Designing a minibinder against a DUF6950 domain

How can a small helical protein hold on to a surface that mixes positive charge with greasy patches? The site on this target, a DUF6950 domain-containing protein from Rhodobacterales, spans helices, strands and loops, with arginines lying among nonpolar side chains and exposed backbone. Covering such a surface displaces water, so a binder has to offer its polar groups something in return.

Target sequence: MVSLRAFTARTALEPFAFGRSDCALWCADAVQACVGFDPAADFRGTYSDWQGCRALVMRAGGLLNLIAPRMIDPRLRPLGRDGVAVLRAEARTLCGVILDGDALVKTDTGLRRIEAPQIVAGWSW

Starting binder, a 65-residue minibinder with three helices: QLSFAEIDQFKANFKKESEAMEAQMAGHSKAEREKAFDQLMEQRLEQLKQEAGMTDEEFNAQMSF

Backbone model:
């Protein structure tokens, strides 16, 4: 069992890559490391670029519809101060790690901090 | 710039449309259905971009995931 803060620190500089480590897959990596299941198991590695990522999300009907049905595990709890979430900021829907109520989002230019994000759906453990 | 409500409605409408299209293509190969899906997606995204009056850069930034 790894704490979410330790996971974030360990992985902060890993490069962005669609289908390997992107905003959704980095959050799935956090869940796998901290909880023990991979919510992205059936789509990890099925795309390798922006267009493939977009097709996956569009086929699901949006990022929330892609993620929420896969966040099913008896160890999950409602979002508290630390966890993962589908959130909205800057006219975008994103996945982020939540630490002390603020989000860290994996982007193609690195981790970006978003204060007090609008949470669409969130999970703790 | 598109609102979250507009984006949500677009994605919901597209999901319904693409599912209906694929159901009509049940006699087609998987490859044919995937090609049709990609073509429909690109067409509907381009239409949304044009209706919103957005540049490629603005649209891709807002619609990126």
């Amino acid at each position: 069992m790894v704490s979410l803060r330790a996971f974030t620190a360990r992985t902060a500089l890993e490069p962005f890559a669609f289908g390997r480590s992107d905003c959704a897959l980095w959050c799935a990596d956090a869940v796998q490391a901290c909880v023990g299941f991979d919510p992205a198991a059936d789509f990890r590695g099925t795309y390798s670029d922006w267009q493939g990522c977009r097709a996956l999300v569009m086929r699901a009907g949006g990022l929330l519809n892609l993620i929420a049905p896969r966040m099913i595990d008896p160890r999950l709890r409602p979002l508290g101060r630390d966890g993962v979430a589908v959130l909205r900021a800057e006219a975008r829907t994103l996945c982020g790690v939540i630490l002390d109520g603020d989000a860290l989002v994996k982007t193609d230019t690195g981790l970006r901090r978003i204060e007090a994000p609008q949470i669409v759906a969130g999970w703790s453990w | 710039q598109l609102s979250f409500a507009e984006i949500d409605q677009f994605k919901a409408n597209f999901k319904k449309e693409s599912e209906a299209m694929e159901a009509q293509m049940a006699g087609h190969s998987k490859a044919e259905r995937e090609k049709a899906f990609d073509q429909l997606m690109e067409q509907r995204l381009e239409q949304l971009k044009q209706e919103a009056g957005m540049t490629d850069e603005e649209f891709n930034a807002q619609m990126s995931f």

All structures and outcomes here are computed rather than measured, with each change judged by how a structure prediction model rates the interface. Each step makes one replacement in the running best, which is initially the starting design, and is compared with it.

Step 1. What does E22K, a charge reversal in the binder's first helix, do?

Prediction: binding is far weaker. Glu22 forms a salt bridge with the target's Arg59, whereas with lysine the model cannot place the binder reliably. The likely cause is that an attraction has become a repulsion between two positive side chains. Glu22 stays.

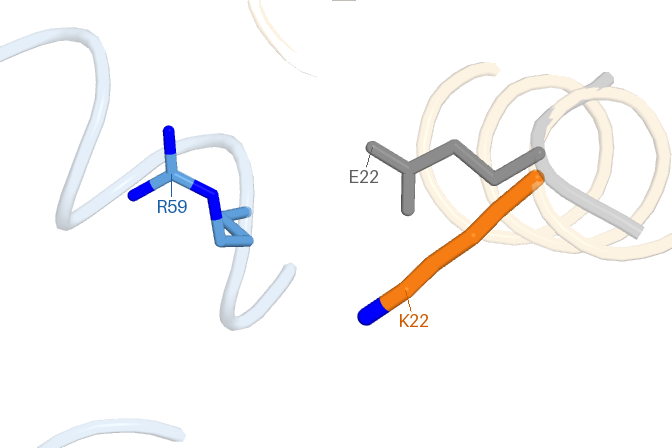
E22K beside the target's Arg59, with the old side chain gray, the new one orange and target residues blue. Throughout, dashed lines are the polar contacts of just the one model drawn; the text follows the consensus of the predictions, so the two can differ.

Step 2. How does the binder fare with D8W, which puts a large aromatic ring in the first helix?

Prediction: the variant ranks far lower. Asp8 pairs with the target's Arg88, and the tryptophan variant has no dependable bound arrangement. Tryptophan can stack against arginine, but here that seems a poor substitute for a negative charge, and its bulk may also interfere. Asp8 is retained.

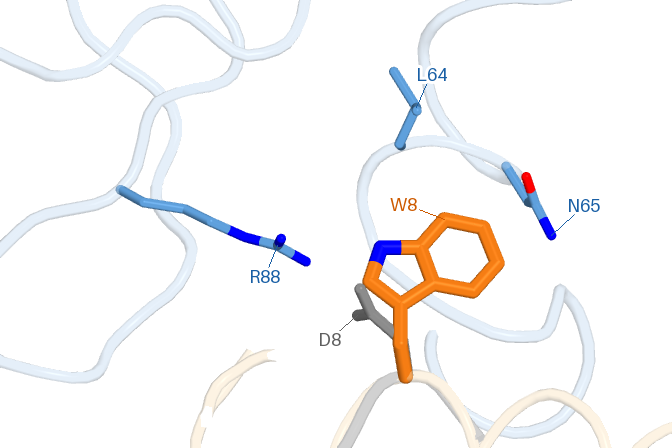
D8W laid onto the earlier design's pose, with the target's Leu64, Asn65 and Arg88.

Step 3. What follows from Q1M, a greasier side chain at the binder's amino terminus?

Prediction: the ranking is essentially unchanged. Gln1 rests against the target's Ala91, and methionine only grazes it. Chain ends are often mobile, which may explain why loosening this contact matters little. Gln1 remains.

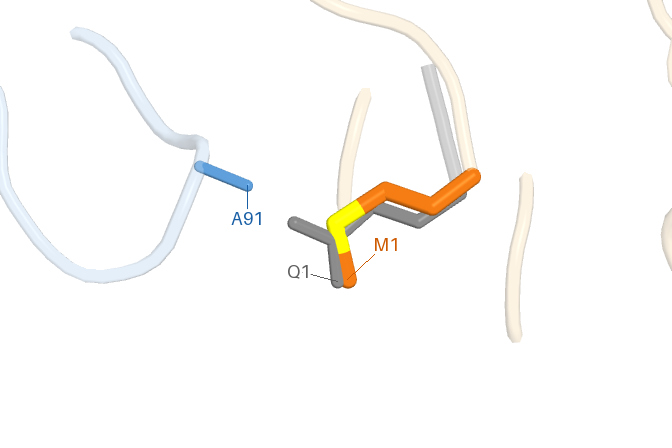
Q1M near the target's Ala91.

Step 4. What is the effect of F37L, which trades a ring for a smaller branched side chain in the second helix?

Prediction: this is expected to be a much weaker binder. Phe37 lies against Ala55 and Arg59 on a target helix, and with leucine the binder's placement becomes uncertain. Both side chains are hydrophobic, so the ring's reach or flat face probably matters. Phe37 is kept.

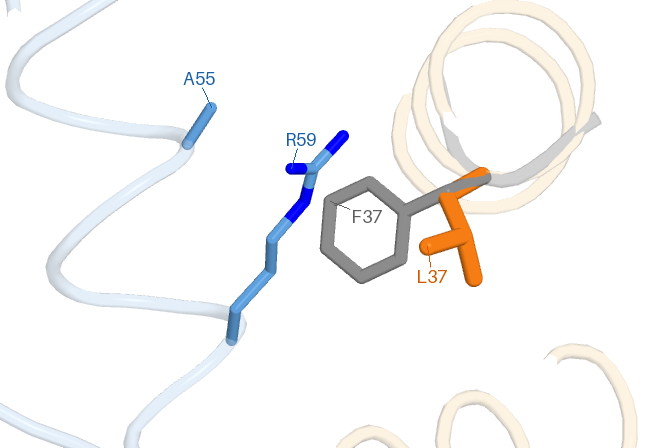
F37L with the target's Ala55 and Arg59.

Step 5. What happens when F4Y adds a hydroxyl to a ring in the first helix?

Prediction: binding is stronger. Phe4 nestles against the target's Arg88, Ala91 and Arg92. Tyrosine keeps those contacts and adds hydrogen bonds to the backbone of Ala89 and Ala91, around the turn between two target strands. The hydroxyl plausibly satisfies backbone groups that a bare ring cannot. Elsewhere, the binder's Phe65 gains contact with the target's Phe18. The Tyr4 design becomes the running best.

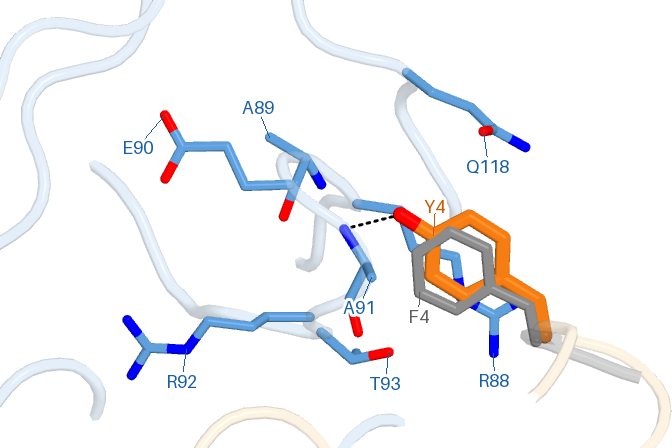
F4Y beside the target's stretch from Arg88 to Thr93, along with Gln118.

Step 6. How does F37W, a larger ring in the second helix, compare?

Prediction: the replacement is computed to be strongly unfavorable. Tryptophan keeps the phenylalanine's contacts with the target's Ala55 and Arg59 and also reaches Met58, so the contacts alone do not explain the drop. Since smaller leucine also fares badly, the position may need a close match in shape. Phe37 stays.

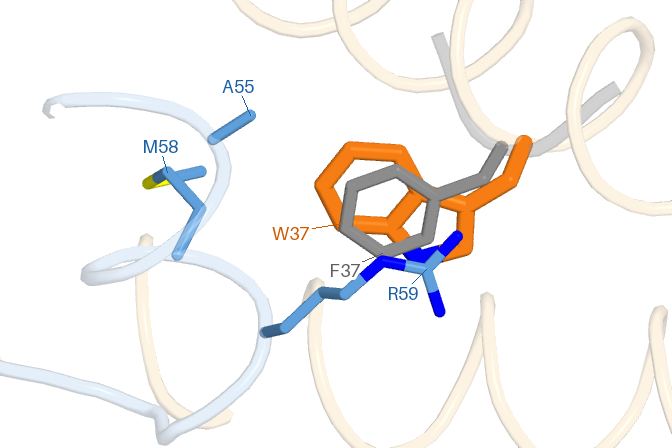
F37W with the target's Ala55, Met58 and Arg59.

Step 7. What comes of Y4D, which puts a negative charge near the target's Arg88 and Arg92?

Prediction: the variant is predicted to bind far worse. Tyr4 supplies both a broad contact surface and hydrogen bonds to the target backbone, and with aspartate no trustworthy complex emerges. A short carboxylate probably cannot fill the ring's space, whatever charges lie nearby. Tyr4 is retained.

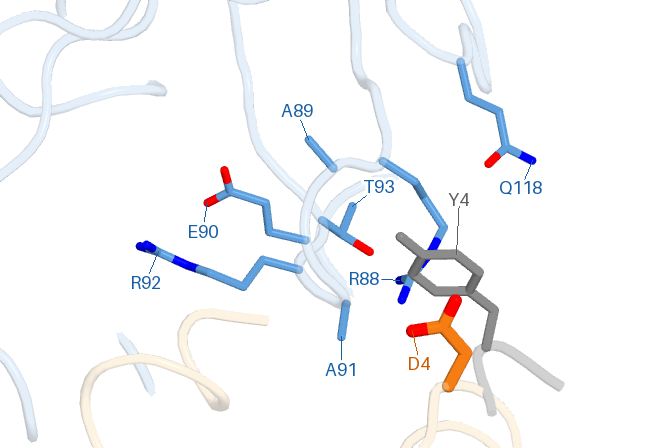
Y4D shown with the target's Arg88 through Thr93 and Gln118.

Step 8. What does E42A, which removes an acid from the second helix, change?

Prediction: it ranks about level with the running best. Glu42 forms a salt bridge with the target's Arg54, while alanine makes no lasting contact with the target. Salt bridges evidently differ in value, and this one may gain little over letting water surround both charges. Glu42 remains.

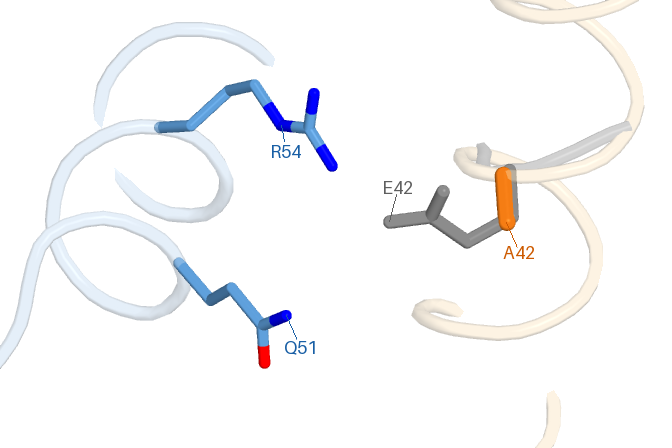
E42A near the target's Gln51 and Arg54.

Step 9. How does A61E, which adds an acid to the third helix, turn out?

Prediction: expected binding is about the same. Ala61 only brushes the target's Arg92, and glutamate does likewise, forming no salt bridge. Opposite charges presumably need a suitable geometry as well as proximity. Ala61 is kept.

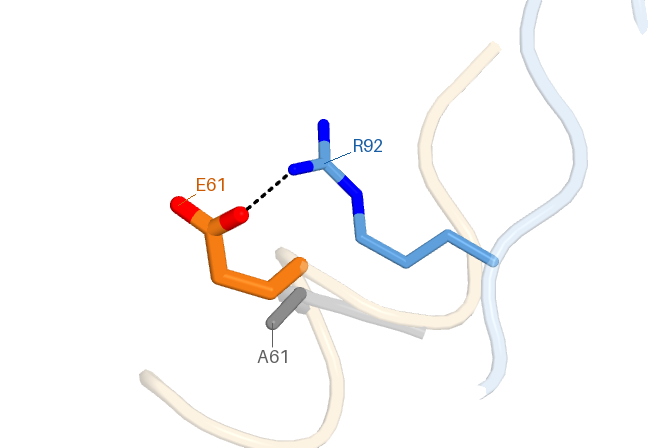
A61E beside the target's Arg92.

Step 10. What happens when N60Q lengthens an amide side chain in the third helix by one carbon?

Prediction: this design ranks lower. Asn60 sits against the target's Trp50 and hydrogen-bonds to Arg54, while glutamine keeps only the Trp50 contact. The longer side chain may fit this spot less well, with the missing hydrogen bond a sign of that rather than the whole cause. Asn60 stays.

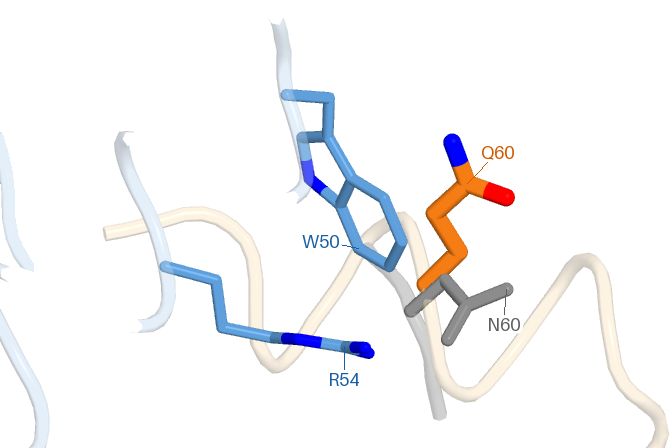
N60Q with the target's Trp50 and Arg54.

Step 11. What does D8W do now that the binder carries Tyr4?

Prediction: it is again expected to be a far weaker binder. The salt bridge from Asp8 to the target's Arg88 is removed, and the model settles on no reliable complex. The added hydrogen bonds of Tyr4 apparently cannot compensate, so Asp8 is retained.

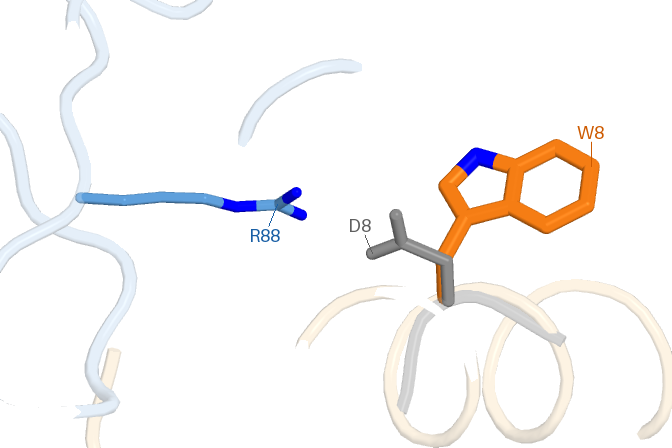
D8W superimposed on the earlier design's pose, next to the target's Arg88.

Step 12. What about I7M, an exchange of hydrophobic side chains in the first helix?

Prediction: the replacement is computed to be favorable. Ile7 has no consistent contact with the target, and methionine just reaches Ala91. So light a touch hardly explains the gain. Methionine is more flexible than isoleucine and generally suits helices better, so the benefit could lie partly within the binder. Met7 joins Tyr4 in the running best.

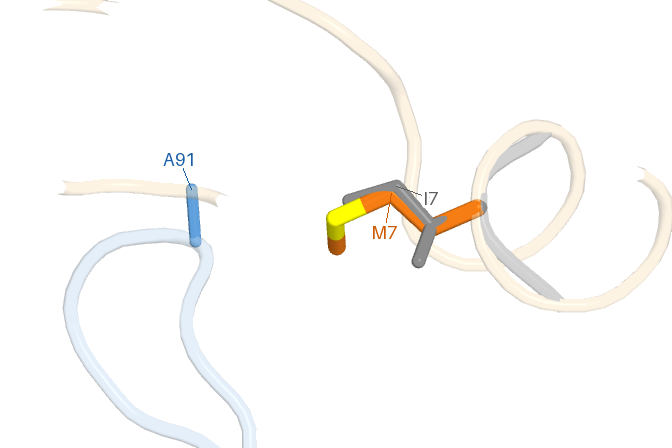
I7M near the target's Ala91.

Step 13. What results from K11H, which swaps a long positive side chain in the first helix for a compact ring?

Prediction: the design is predicted to bind better. Lys11 touches the target's Met58 and Gly61. Histidine keeps both and adds Gly62, while the binder's Leu45 gains contact with Met58. Glycines leave the backbone exposed, which may suit a flat ring, and a mostly neutral side chain may be more welcome on an arginine-rich surface. His11 is carried forward.

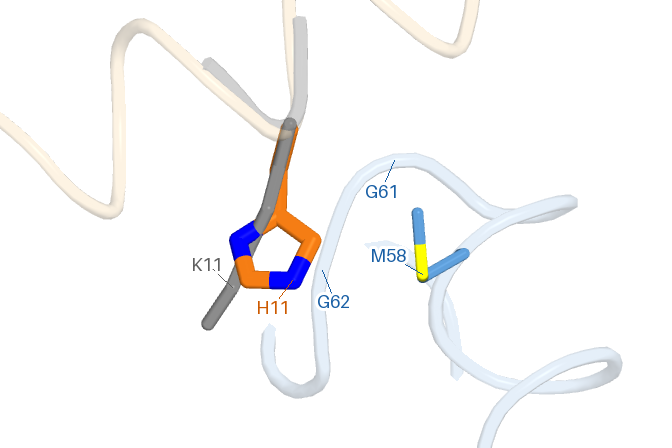
K11H with the target's Met58, Gly61 and Gly62.

Step 14. How does the binder respond to N60V, a small nonpolar side chain in the third helix?

Prediction: there is no real change in rank. In the current running best, Asn60 contacts only the target's Trp50, and valine does the same. Other contacts shift: the binder's Ala61 gains a backbone hydrogen bond to the target's Arg92, its Ser64 moves a hydrogen bond from Arg92 to Trp50, and its His11 loses touch with Met58. These changes may roughly cancel. Asn60 remains.

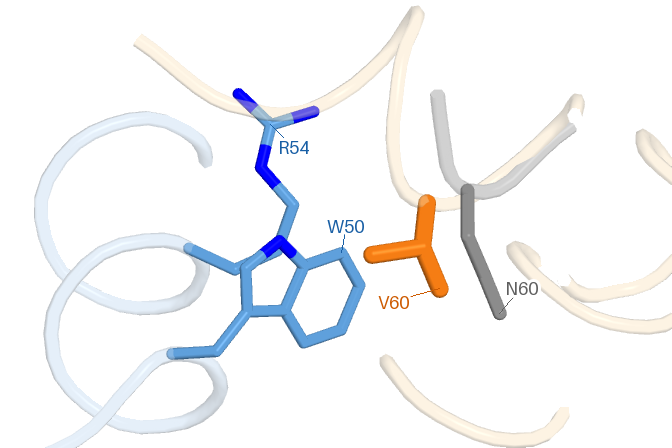
N60V beside the target's Trp50 and Arg54.

Step 15. What does Q62Y, an aromatic ring in place of an amide in the third helix, bring?

Prediction: binding is weaker. Gln62 lies against the target's Ala91 and hydrogen-bonds to its backbone, whereas tyrosine keeps the contact without the bond. The binder's Gln1 also loses Ala91, and its Ser64 loses a hydrogen bond to Arg92. The rigid ring seems to disturb several interactions around this turn. Gln62 is kept.

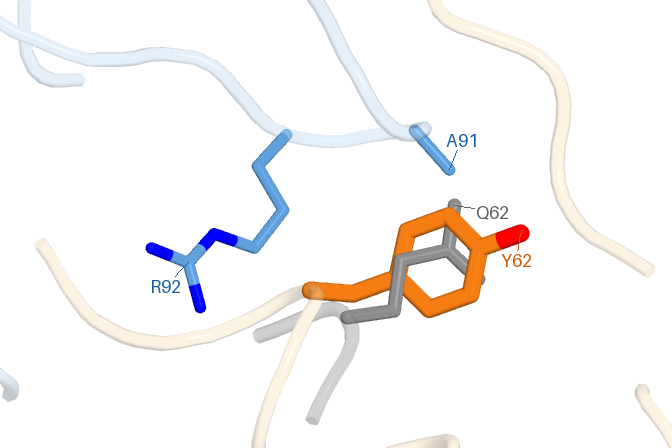
Q62Y with the target's Ala91 and Arg92.

Step 16. What is the effect of N60D, which turns the amide into an acid of similar size?

Prediction: the two designs rank about equally. Aspartate rests on the target's Trp50 as asparagine does, with no salt bridge to nearby Arg54. With valine also tolerated and longer glutamine ranking lower in an earlier background, compactness may count for more than polarity here. Asn60 stays.

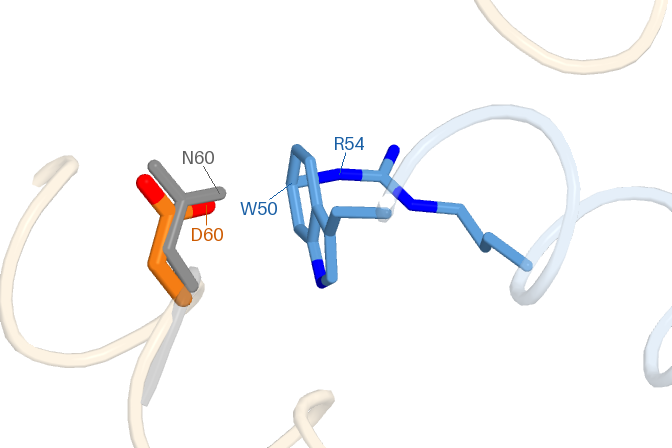
N60D near the target's Trp50 and Arg54.

Step 17. How does Y4L, a branched hydrocarbon in place of the first helix's tyrosine, fare?

Prediction: it is expected to be a weaker binder. Leucine still meets the target's Arg88, Ala91 and Arg92 but cannot make the hydrogen bonds to the backbone of Ala89 and Ala91. The binder's Gln1 and Gln62 also stop resting against Ala91. Taken with phenylalanine and aspartate, this suggests that nonpolar bulk secures the position and the hydroxyl improves it. Tyr4 is retained.

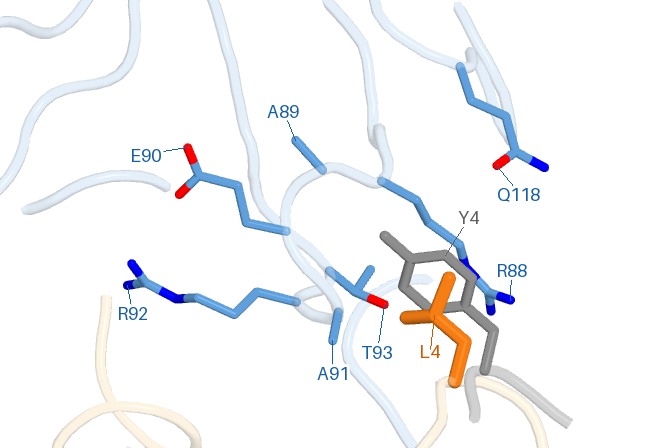
Y4L among the target's residues from Arg88 to Thr93, with Gln118.

Step 18. What follows from K15R, one positive side chain for another in the first helix?

Prediction: computed binding is much the same. Lys15 lies along the target's Ala60 and Gly61. Arginine keeps these contacts and adds a hydrogen bond to the backbone of Ala60, which may merely replace one that water supplies. Lys15 remains.

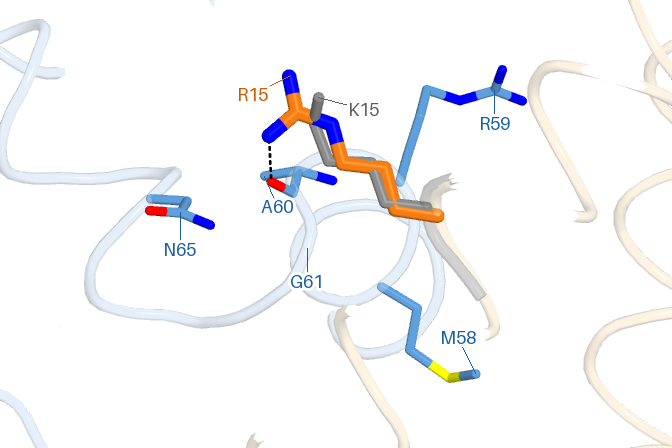
K15R with the target's Met58, Arg59, Ala60, Gly61 and Asn65.

The overall best design carries F4Y, I7M and K11H, all in the first helix. It ranks far higher than the starting design, and its interface is predicted with confidence.

Final sequence: QLSYAEMDQFHANFKKESEAMEAQMAGHSKAEREKAFDQLMEQRLEQLKQEAGMTDEEFNAQMSF

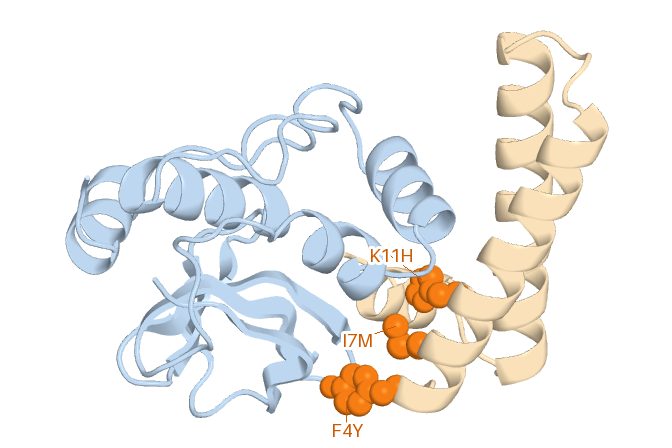
The whole final complex, with the target pale blue, the binder pale orange and the side chains changed by F4Y, I7M and K11H as orange spheres.

So what does this target want from a binder? Around its turn from Arg88 to Arg92, the predictions favor side chains that both cover the surface and hydrogen-bond to the backbone, namely the binder's Tyr4 and Gln62. They also favor methionine over isoleucine at position 7, and keeping the binder's Asp8 and Glu22 opposite the target's Arg88 and Arg59.

Along the target helix, the predictions favor phenylalanine at binder position 37, against Ala55 and Arg59, and histidine at position 11, beside Met58 and the glycines that follow. The binder's Phe10, Phe14, Met41 and Leu45 also surround Met58 in the model, although they are untested. Position 60 appears to need something compact against the target's Trp50, while positions 1, 15, 42 and 61 tolerate the replacements tried.

The predictions argue against a positive charge at binder position 22, tryptophan at 8, leucine or tryptophan at 37, aspartate or leucine at 4, glutamine at 60 and tyrosine at 62. On this surface, an added contact or charge is not enough in itself, and the favored side chains are those whose shape and polar groups both appear to fit.